# Side-chain requirements for a minibinder against a RelE/ParE family toxin

The target was a RelE/ParE family toxin from a type II toxin-antitoxin system of Phyllobacteriaceae. Its binding site was a largely helical surface, with nonpolar side chains flanked by acidic residues and a strand along one edge.

Target sequence: MKLAVIFTDQAIRDLDAIEAFIAVDNPVRAVSYALEIVDACMKLGEMPELGRRRDELGQGRRSFSFRRRQTIIYRSLTDRVTVVRIYSTGRDVLRDDQGDNN

Starting sequence of the 86-residue binder: MFANFLIKLASLAQNPDEASEDEEFDLVKALRSLNKIFTAEEIEEIKKTIMNALEKYANPEFKELRKEIKEEFEKIIEEAKKREKQ

Predicted starting complex, target first:
């Protein structure tokens, strides 16, 4: 009953950026936090409908909030979950919405 | 840093058969980069985090991989300690 979870290149880069930001002050926490995000993404393969529908961000996309600090954007297909982006809450989320409109 | 390594680790939990190829080599390369960036003490703490995560995934196919990762951590930590004494 588990769908495979695939990360796009952009989602991987998003996660690397989050990890790098934390690693400036706390490299050990950067690793553990990134792993928590990955674990949350893997759970979307078990419950692909957990996130809210967000078709305005792209056809078939959903969002899932991780600790109110990250917004995981993913698509749920018949045989897989594809993690498309991982945004940090606040500046990144607001900028993406307004940047797309601007 | 470690996003690719962590994603590959979690993907192995889903598709263990694919882990039997060159995935072990890729994981070793990722672990060896720790030696160039972090102190032995920091690598010890990272080891604790990753080993705990492997237990949480509780995938039976991870038993052998967990042993190999632990052994590789121990080698890398020893190498880091030697470098720090030079």
């Amino acid at each position: 009953m588990k769908l495979a979870v695939i990360f796009t290149d952009q989602a991987i880069r998003d996660l690397d950026a989050i990890e790098a930001f934390i690693a400036v002050d706390n490299p050990v926490r950067a690793v553990s936090y990134a792993l928590e995000i990955v674990d949350a993404c893997m759970k979307l393969g078990e419950m692909p409908e957990l996130g809210r529908r967000r078709d305005e961000l792209g056809q078939g996309r959903r969002s899932f909030s991780f600790r109110r600090r990250q917004t995981i954007i993913y698509r749920s297909l018949t045989d897989r979950v594809t993690v498309v982006r991982i945004y940090s809450t606040g500046r990144d989320v607001l900028r993406d919405d307004q940047g797309d409109n601007n | 840093m470690f996003a690719n390594f962590l994603i590959k680790l979690a993907s192995l939990a889903q598709n263990p058969d694919e882990a039997s190829e060159d995935e072990e080599f890729d994981l070793v390369k990722a672990l060896r980069s720790l030696n160039k960036i972090f102190t032995a003490e920091e690598i010890e703490e990272i080891k604790k985090t990753i080993m705990n995560a492997l237990e949480k995934y509780a995938n039976p196919e991870f038993k052998e991989l967990r042993k190999e990762i632990k052994e590789e951590f121990e080698k890398i930590i020893e190498e880091a300690k030697k470098r720090e004494k030079q």

The binder's first helix lay across target Phe7, Leu15, Leu35 and Met42, its amino-terminal backbone hydrogen-bonded to target Asp16 and Glu19. Its third helix covered target Val28, Val31, Ser32 and Leu35. All structures were predicted, and every binding outcome was inferred from them without measurement. Each variant was compared with the parent sequence, meaning the best design up to that point.

## 1. Ala10 to Leu and Ser11 to Gln

In the binder's first helix, Ala10 rested against target Met42, which Ser11 only grazed. The substitutions were expected to leave the strength of the complex about unchanged, and the parent sequence was kept. Gln11 hydrogen-bonded to the backbone of target Phe7, but Leu10 merely brushed target Val38, and gains and losses elsewhere may have cancelled.

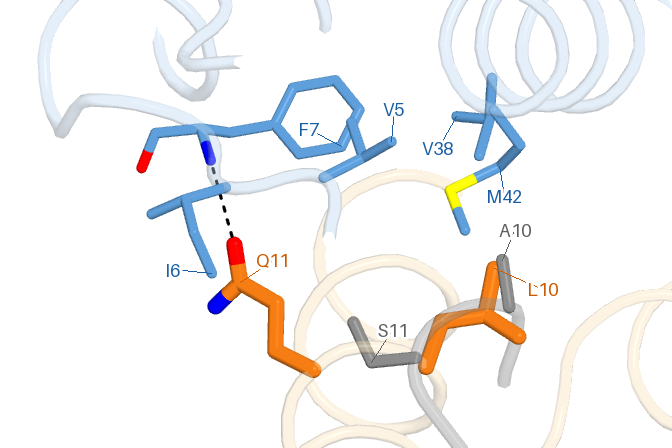
Ala10 to Leu and Ser11 to Gln (old side chains gray, new ones orange) beside target Phe7, Val38 and Met42 (blue). Only one of the repeated predictions is pictured each time, with dashes for its possible hydrogen bonds; the discussion ignores those that don't recur across predictions.

## 2. Met1 to Tyr and Phe2 to Leu

Binder Met1 and Phe2 made backbone hydrogen bonds to target Asp16 and Glu19 respectively, and Phe2 lay against target Glu19 and Val31. The model suggested that affinity stayed about where it was, so neither substitution was retained. The hydrogen bonds survived, probably because they required no particular side chain. Tyr1 reached target Glu19 and Ala23, while Leu2 still met target Val31.

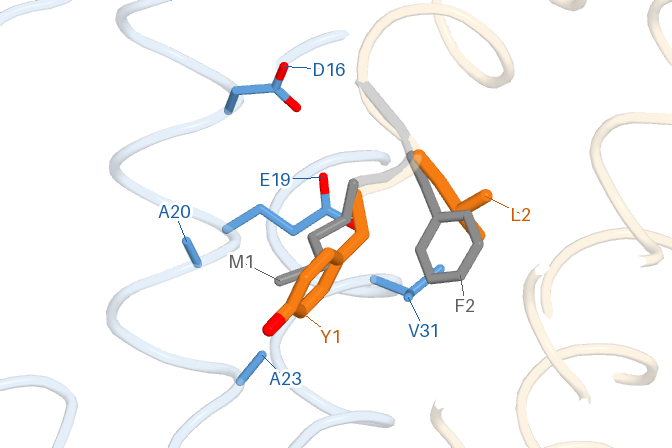
Met1 to Tyr and Phe2 to Leu, with target Asp16, Glu19, Ala23 and Val31.

## 3. Ala3 to Glu

Binder Ala3 sat against target Leu15 and Asp16, its backbone bonded to target Asp16 and Glu19. Assessed against the target, the variant showed a predicted loss in affinity and was dropped. It could not be placed reliably, plausibly because glutamate brought bulk and negative charge into a tight, acidic spot.

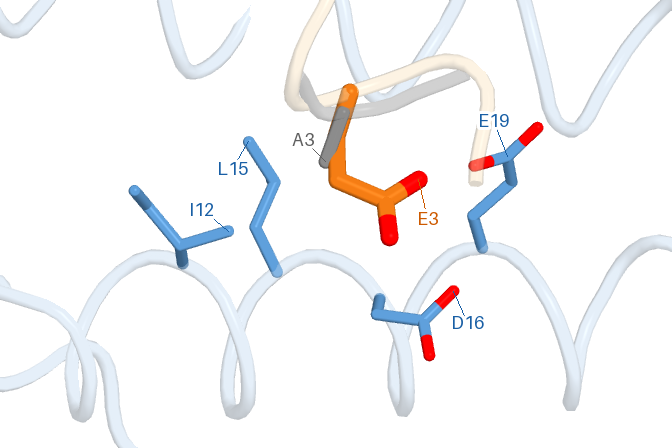
Ala3 to Glu, with target Leu15, Asp16 and Glu19.

## 4. Leu6 to Tyr, Ala10 to Lys and Gln14 to Ile

Binder Leu6 touched target Ala34 and Leu35, Ala10 met target Met42, and Gln14 hydrogen-bonded to the backbone of target Val5. The variant was predicted to bind more weakly than the parent sequence and was discarded. Its binding geometry was uncertain. Larger, more polar residues at positions 6 and 10 may have suited the nonpolar surface poorly, although no substitution was isolated.

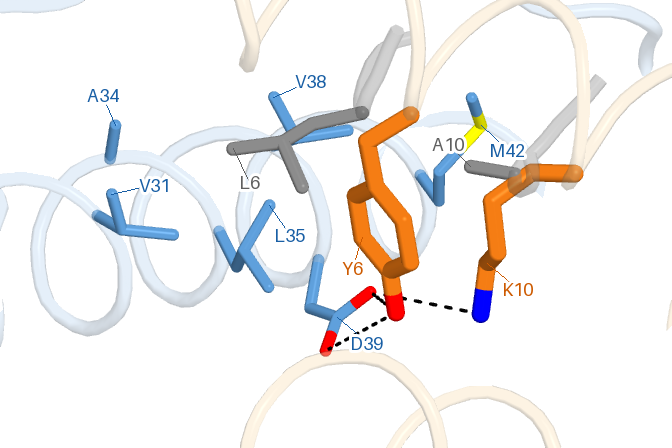
Leu6 to Tyr and Ala10 to Lys, with target Ala34, Leu35 and Met42.

## 5. Gln14 to Asp and Ala19 to Phe

Binder Gln14 bonded to the backbone of target Val5, whereas Ala19, in a loop, had no lasting target contact. The pair was expected to leave the complex about as stable as before and was not adopted. Asp14 touched target Ile6 and formed a backbone-to-backbone hydrogen bond with target Phe7, perhaps offsetting contacts lost along the first helix.

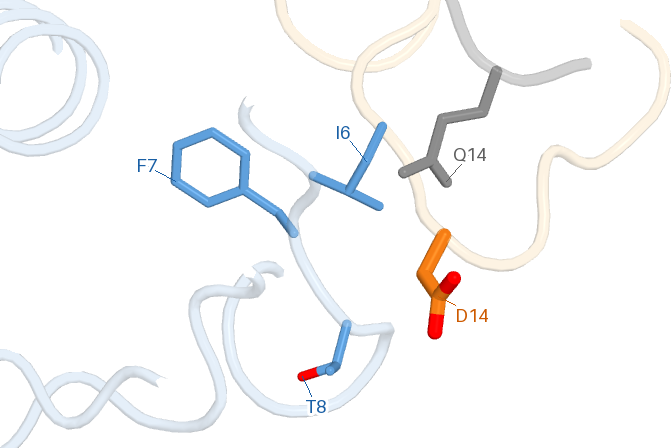
Gln14 to Asp near target Ile6, Phe7 and Thr8, with the old binder laid onto the new pose.

## 6. Asn35 to Gly

Asn35, in the binder's second helix, had no persistent partner on the target. The model suggested essentially unaltered affinity, and the parent sequence stood. Glycine also stayed out of contact, consistent with a position outside the interface.

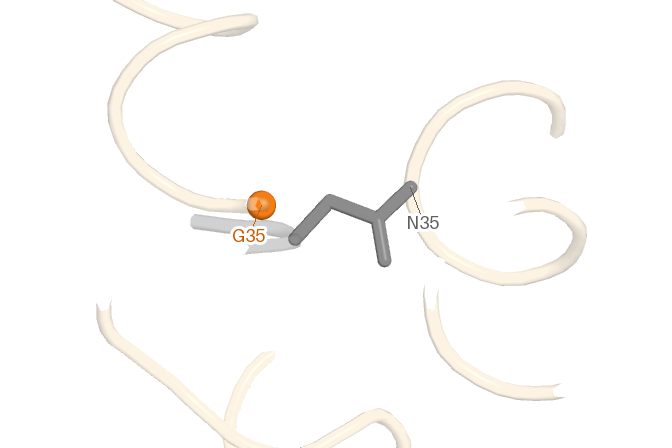
Asn35 to Gly, with no target residue near enough to draw.

## 7. Leu6 to His, Gln14 to Asn and Glu45 to Arg

Binder Leu6 contacted target Ala34 and Leu35, Gln14 bonded to target Val5, and Glu45 leaned on target Val28. The computed result was a loss in affinity, and the variant was rejected. No dependable arrangement emerged. As in variant 4, a more polar ring at position 6 may have disrupted nonpolar packing, but both variants also altered Gln14.

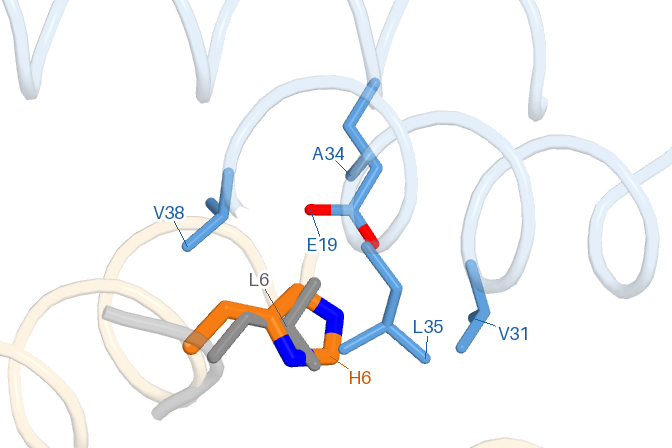
Leu6 to His, with target Val31, Ala34, Leu35 and Val38.

## 8. Ile7 to Val and Glu21 to Pro

Binder Ile7 lay against target Phe7 and Leu15, while Glu21, in the second helix, made no regular contact. The variant was predicted to bind more strongly, and it became the parent sequence. Val7 kept target Phe7 and exchanged target Leu15 for Ile12, while Pro21 remained off the interface. The smaller valine may have fitted more easily, or proline may have stiffened the start of its helix.

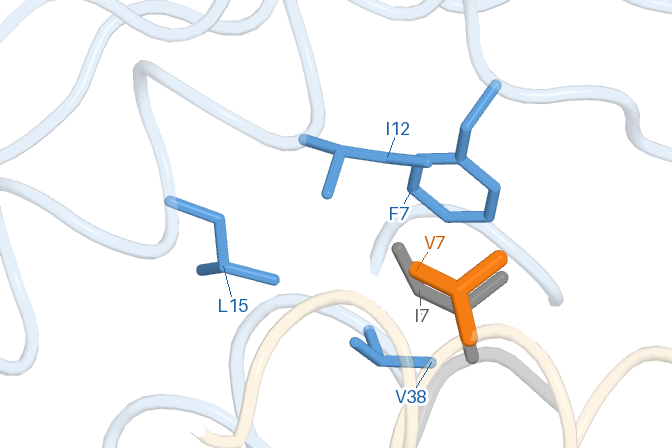
Ile7 to Val, with target Phe7, Ile12 and Leu15.

## 9. Ala3 to Tyr and Ala10 to Lys

Binder Ala3 adjoined target Leu15 and Asp16, and Ala10 adjoined target Met42. These substitutions were expected to weaken the complex greatly and were abandoned. No reliable contacts could be assigned, but tyrosine may have crowded the helix's amino terminus, and lysine may have placed charge against a mostly nonpolar patch.

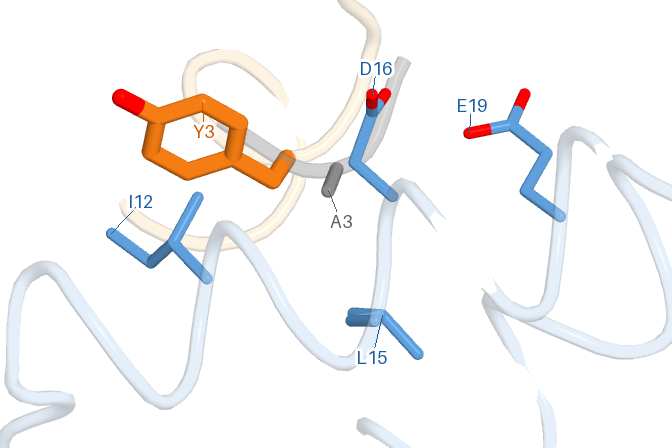
Ala3 to Tyr, laid onto the earlier design's pose, with target Leu15, Asp16 and Glu19.

## 10. Asn4 to Tyr, Phe5 to Leu and Ala10 to Leu

Binder Asn4 grazed target Ile12, Phe5 had no stable contact, and Ala10 met target Met42. The model suggested lower affinity than before, so the parent sequence was kept. Tyr4 only skimmed target Ile12 and Asp16, as Leu10 did target Val38 and Met42, and Leu5 stayed clear. The binder shifted, and its Glu45 and Ile46 lost target Val28, which may explain the decline.

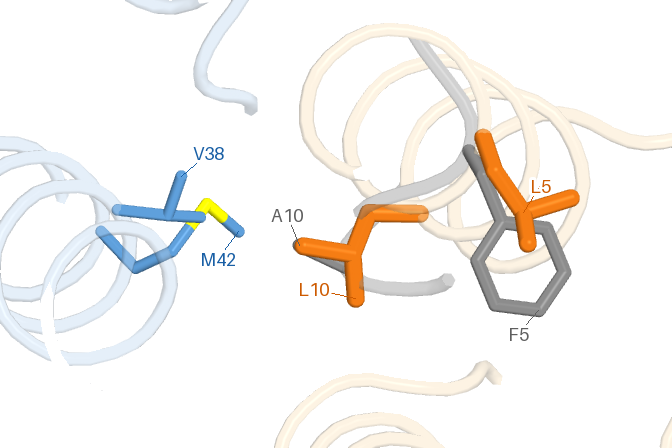
Ala10 to Leu and Phe5 to Leu, with target Val38 and Met42.

## 11. Ala10 to Leu, Gln14 to Ala and Asp22 to Gln

Binder Ala10 touched target Met42, Gln14 now engaged target Ala4, Val5 and Met42, and Asp22 lay off the interface. The variant gave a predicted gain in affinity and became the parent sequence. Leu10 settled among target Leu35, Val38, Asp39 and Met42, while Ala14 only brushed target Lys2 and Gln22 stayed clear. Since Leu10 had accompanied no gain in variants 1 and 10, its fit probably depended on context, perhaps on room freed at position 14.

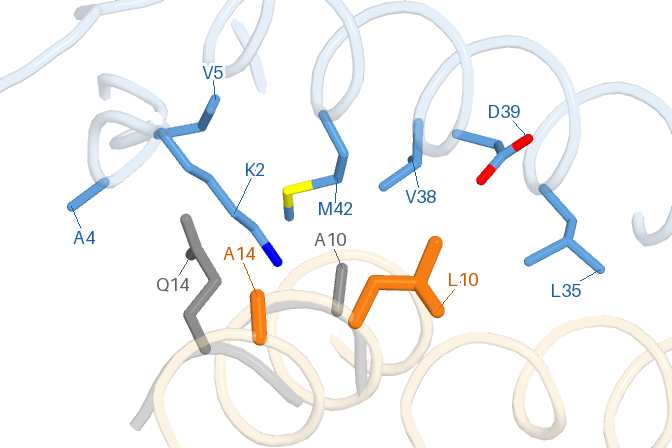
Ala10 to Leu and Gln14 to Ala, with target Lys2, Leu35, Val38, Asp39 and Met42.

## 12. Ile46 to Leu

Ile46, in the binder's third helix, at this stage rested on target Val28. The leucine variant was predicted to bind more strongly and was carried forward. Leu46 spanned target Val28 and Val31, suggesting that moving the branch point let a side chain of equal size cover this hydrophobic patch better.

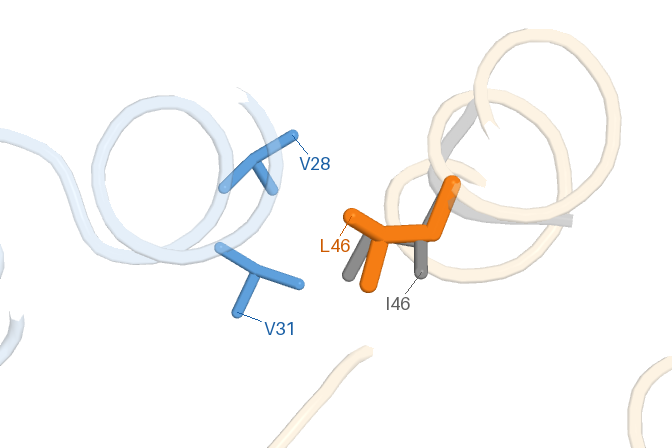
Ile46 to Leu, with target Val28 and Val31.

## 13. Asp17 to Lys and Ala53 to Thr

Binder Asp17 occupied a loop without lasting target contact, and Ala53, in the third helix, touched target Leu35. The pair was expected to strengthen the complex, and both entered the parent sequence. Thr53 reached target Asp39 as well as Leu35, while binder Phe38 gained target Val31 and binder Tyr57 gained target Met42. Fuller packing was a plausible cause, although Lys17, still out of contact, could have contributed through its charge.

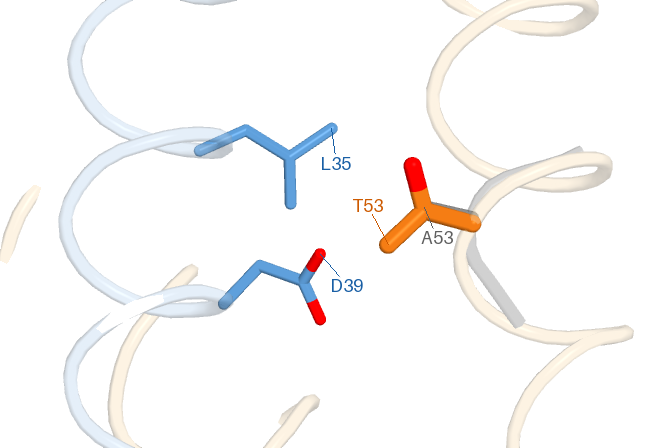
Ala53 to Thr, with target Leu35 and Asp39.

## 14. Thr39 to Ser and Lys70 to Glu

Neither binder Thr39, in a loop, nor Lys70, in the fourth helix, consistently touched the target. The model suggested that affinity remained about where it was, and neither substitution was kept. The new residues also lay outside the interface, which probably explained their lack of effect.

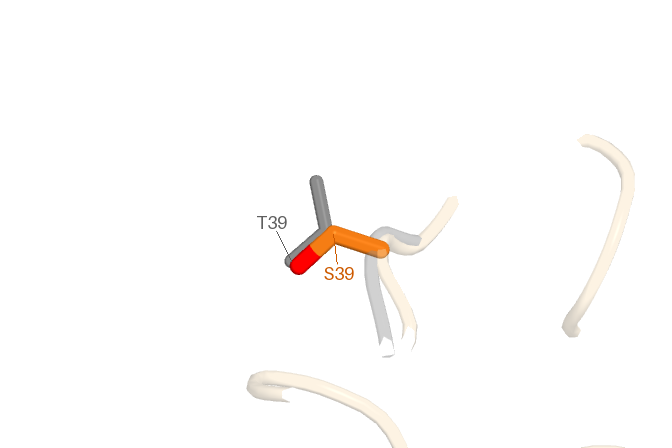
Thr39 to Ser, with no target residue near enough to draw.

## 15. Met1 to Ala, Ala3 to Asp and Glu42 to Asp

The backbones of binder Met1 and Ala3 bonded to target Asp16 and Glu19, and binder Glu42 touched target Val28. The variant showed a large computed loss in affinity and was discarded. Its placement was unresolved. Repulsion between Asp3 and the target's carboxylates would agree with variant 3, though the other substitutions may have contributed.

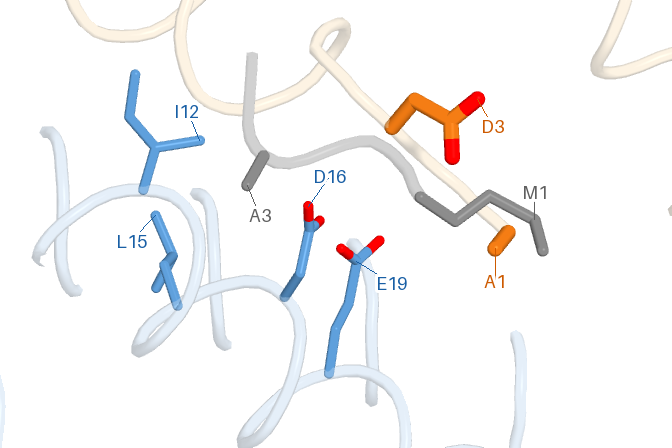
Ala3 to Asp and Met1 to Ala, laid onto the earlier design's pose, with target Leu15, Asp16 and Glu19.

## 16. Thr53 to Tyr

Binder Thr53 lay against target Leu35 and Asp39. The tyrosine variant was predicted to bind more weakly, so threonine stayed. Tyr53 reached the same partners, while target Val31 lost binder Phe38 and gained binder Leu6. The ring's bulk may have disturbed the packing without extending it.

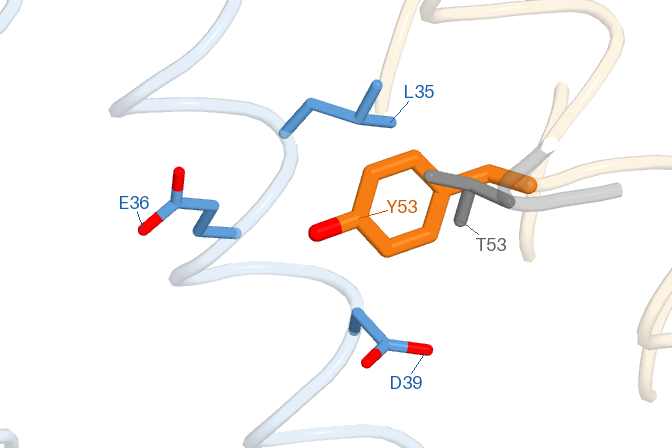
Thr53 to Tyr, with target Leu35, Glu36 and Asp39.

## 17. Phe2 to Tyr, Ala3 to Gln and Val7 to Phe

Binder Phe2 contacted target Glu19 and Val31, Ala3 met target Leu15 and Asp16, and Val7 met target Phe7 and Val38. The substitutions were expected to weaken the complex severely and were rejected. No trustworthy binding mode was found. Each enlarged a side chain facing the target, so crowding was a likely cause.

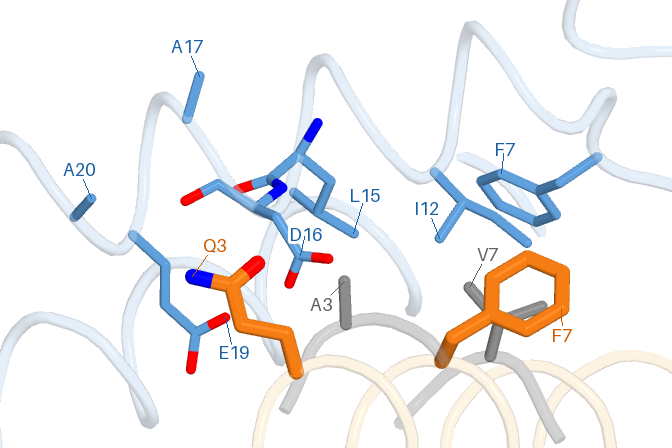
Ala3 to Gln and Val7 to Phe, laid onto the earlier design's pose, with target Phe7, Leu15, Asp16 and Glu19.

## 18. Leu46 to Phe

Binder Leu46 covered target Val28 and Val31. The model suggested that phenylalanine left affinity lower than before, and leucine was retained. Phe46 additionally reached target Pro27, but binder Phe38 lost target Val28 and Val31, as though the new ring had displaced its neighbor.

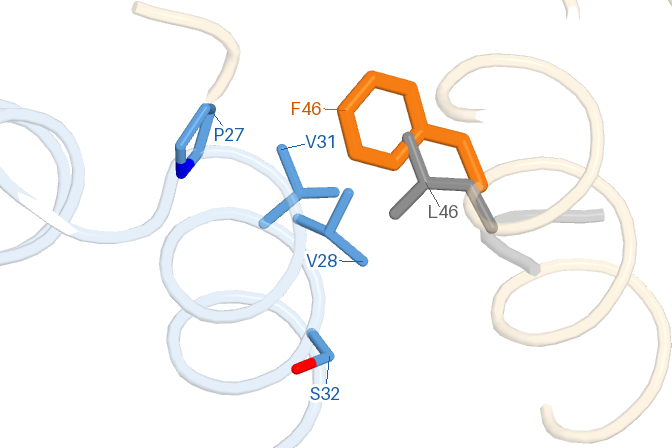
Leu46 to Phe, with target Pro27, Val28 and Val31.

## The final design and the target's preferences

The best design was variant 13, predicted to bind far better than the starting sequence. It carried Ile7 to Val, Ala10 to Leu, Gln14 to Ala, Asp17 to Lys, Glu21 to Pro, Asp22 to Gln, Ile46 to Leu and Ala53 to Thr.

Final sequence: MFANFLVKLLSLAANPKEASPQEEFDLVKALRSLNKIFTAEEIEELKKTIMNTLEKYANPEFKELRKEIKEEFEKIIEEAKKREKQ

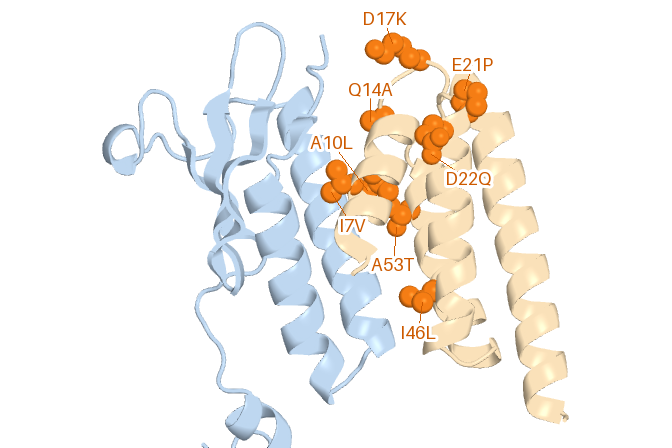
The final complex, with the target pale blue, the binder pale orange and side chains that differ from the start as orange spheres.

In this confidently modelled interface, the predictions favored a first helix whose amino-terminal backbone bonded to target Asp16 and Glu19, with a small alanine at binder position 3. Aliphatic binder residues continued that face: Leu6 against target Ala34 and Leu35, Val7 against target Phe7 and Val38, and Leu10, accompanied by a small Ala14, between target Leu35 and Met42.

Further along the binder, they favored Phe38 and Leu46 sharing target Val28 and Val31, and a compact threonine at position 53. Target Asp39 formed a salt bridge with binder Lys56 and a hydrogen bond with binder Tyr57, although neither was varied and Lys56 lay near the like-charged target Lys43.

The predictions disfavored acidic or larger residues at binder position 3 and aromatic rings at 46 and 53. On the weaker evidence of combined substitutions, they also argued against polar rings at 6, phenylalanine at 7 and lysine at 10.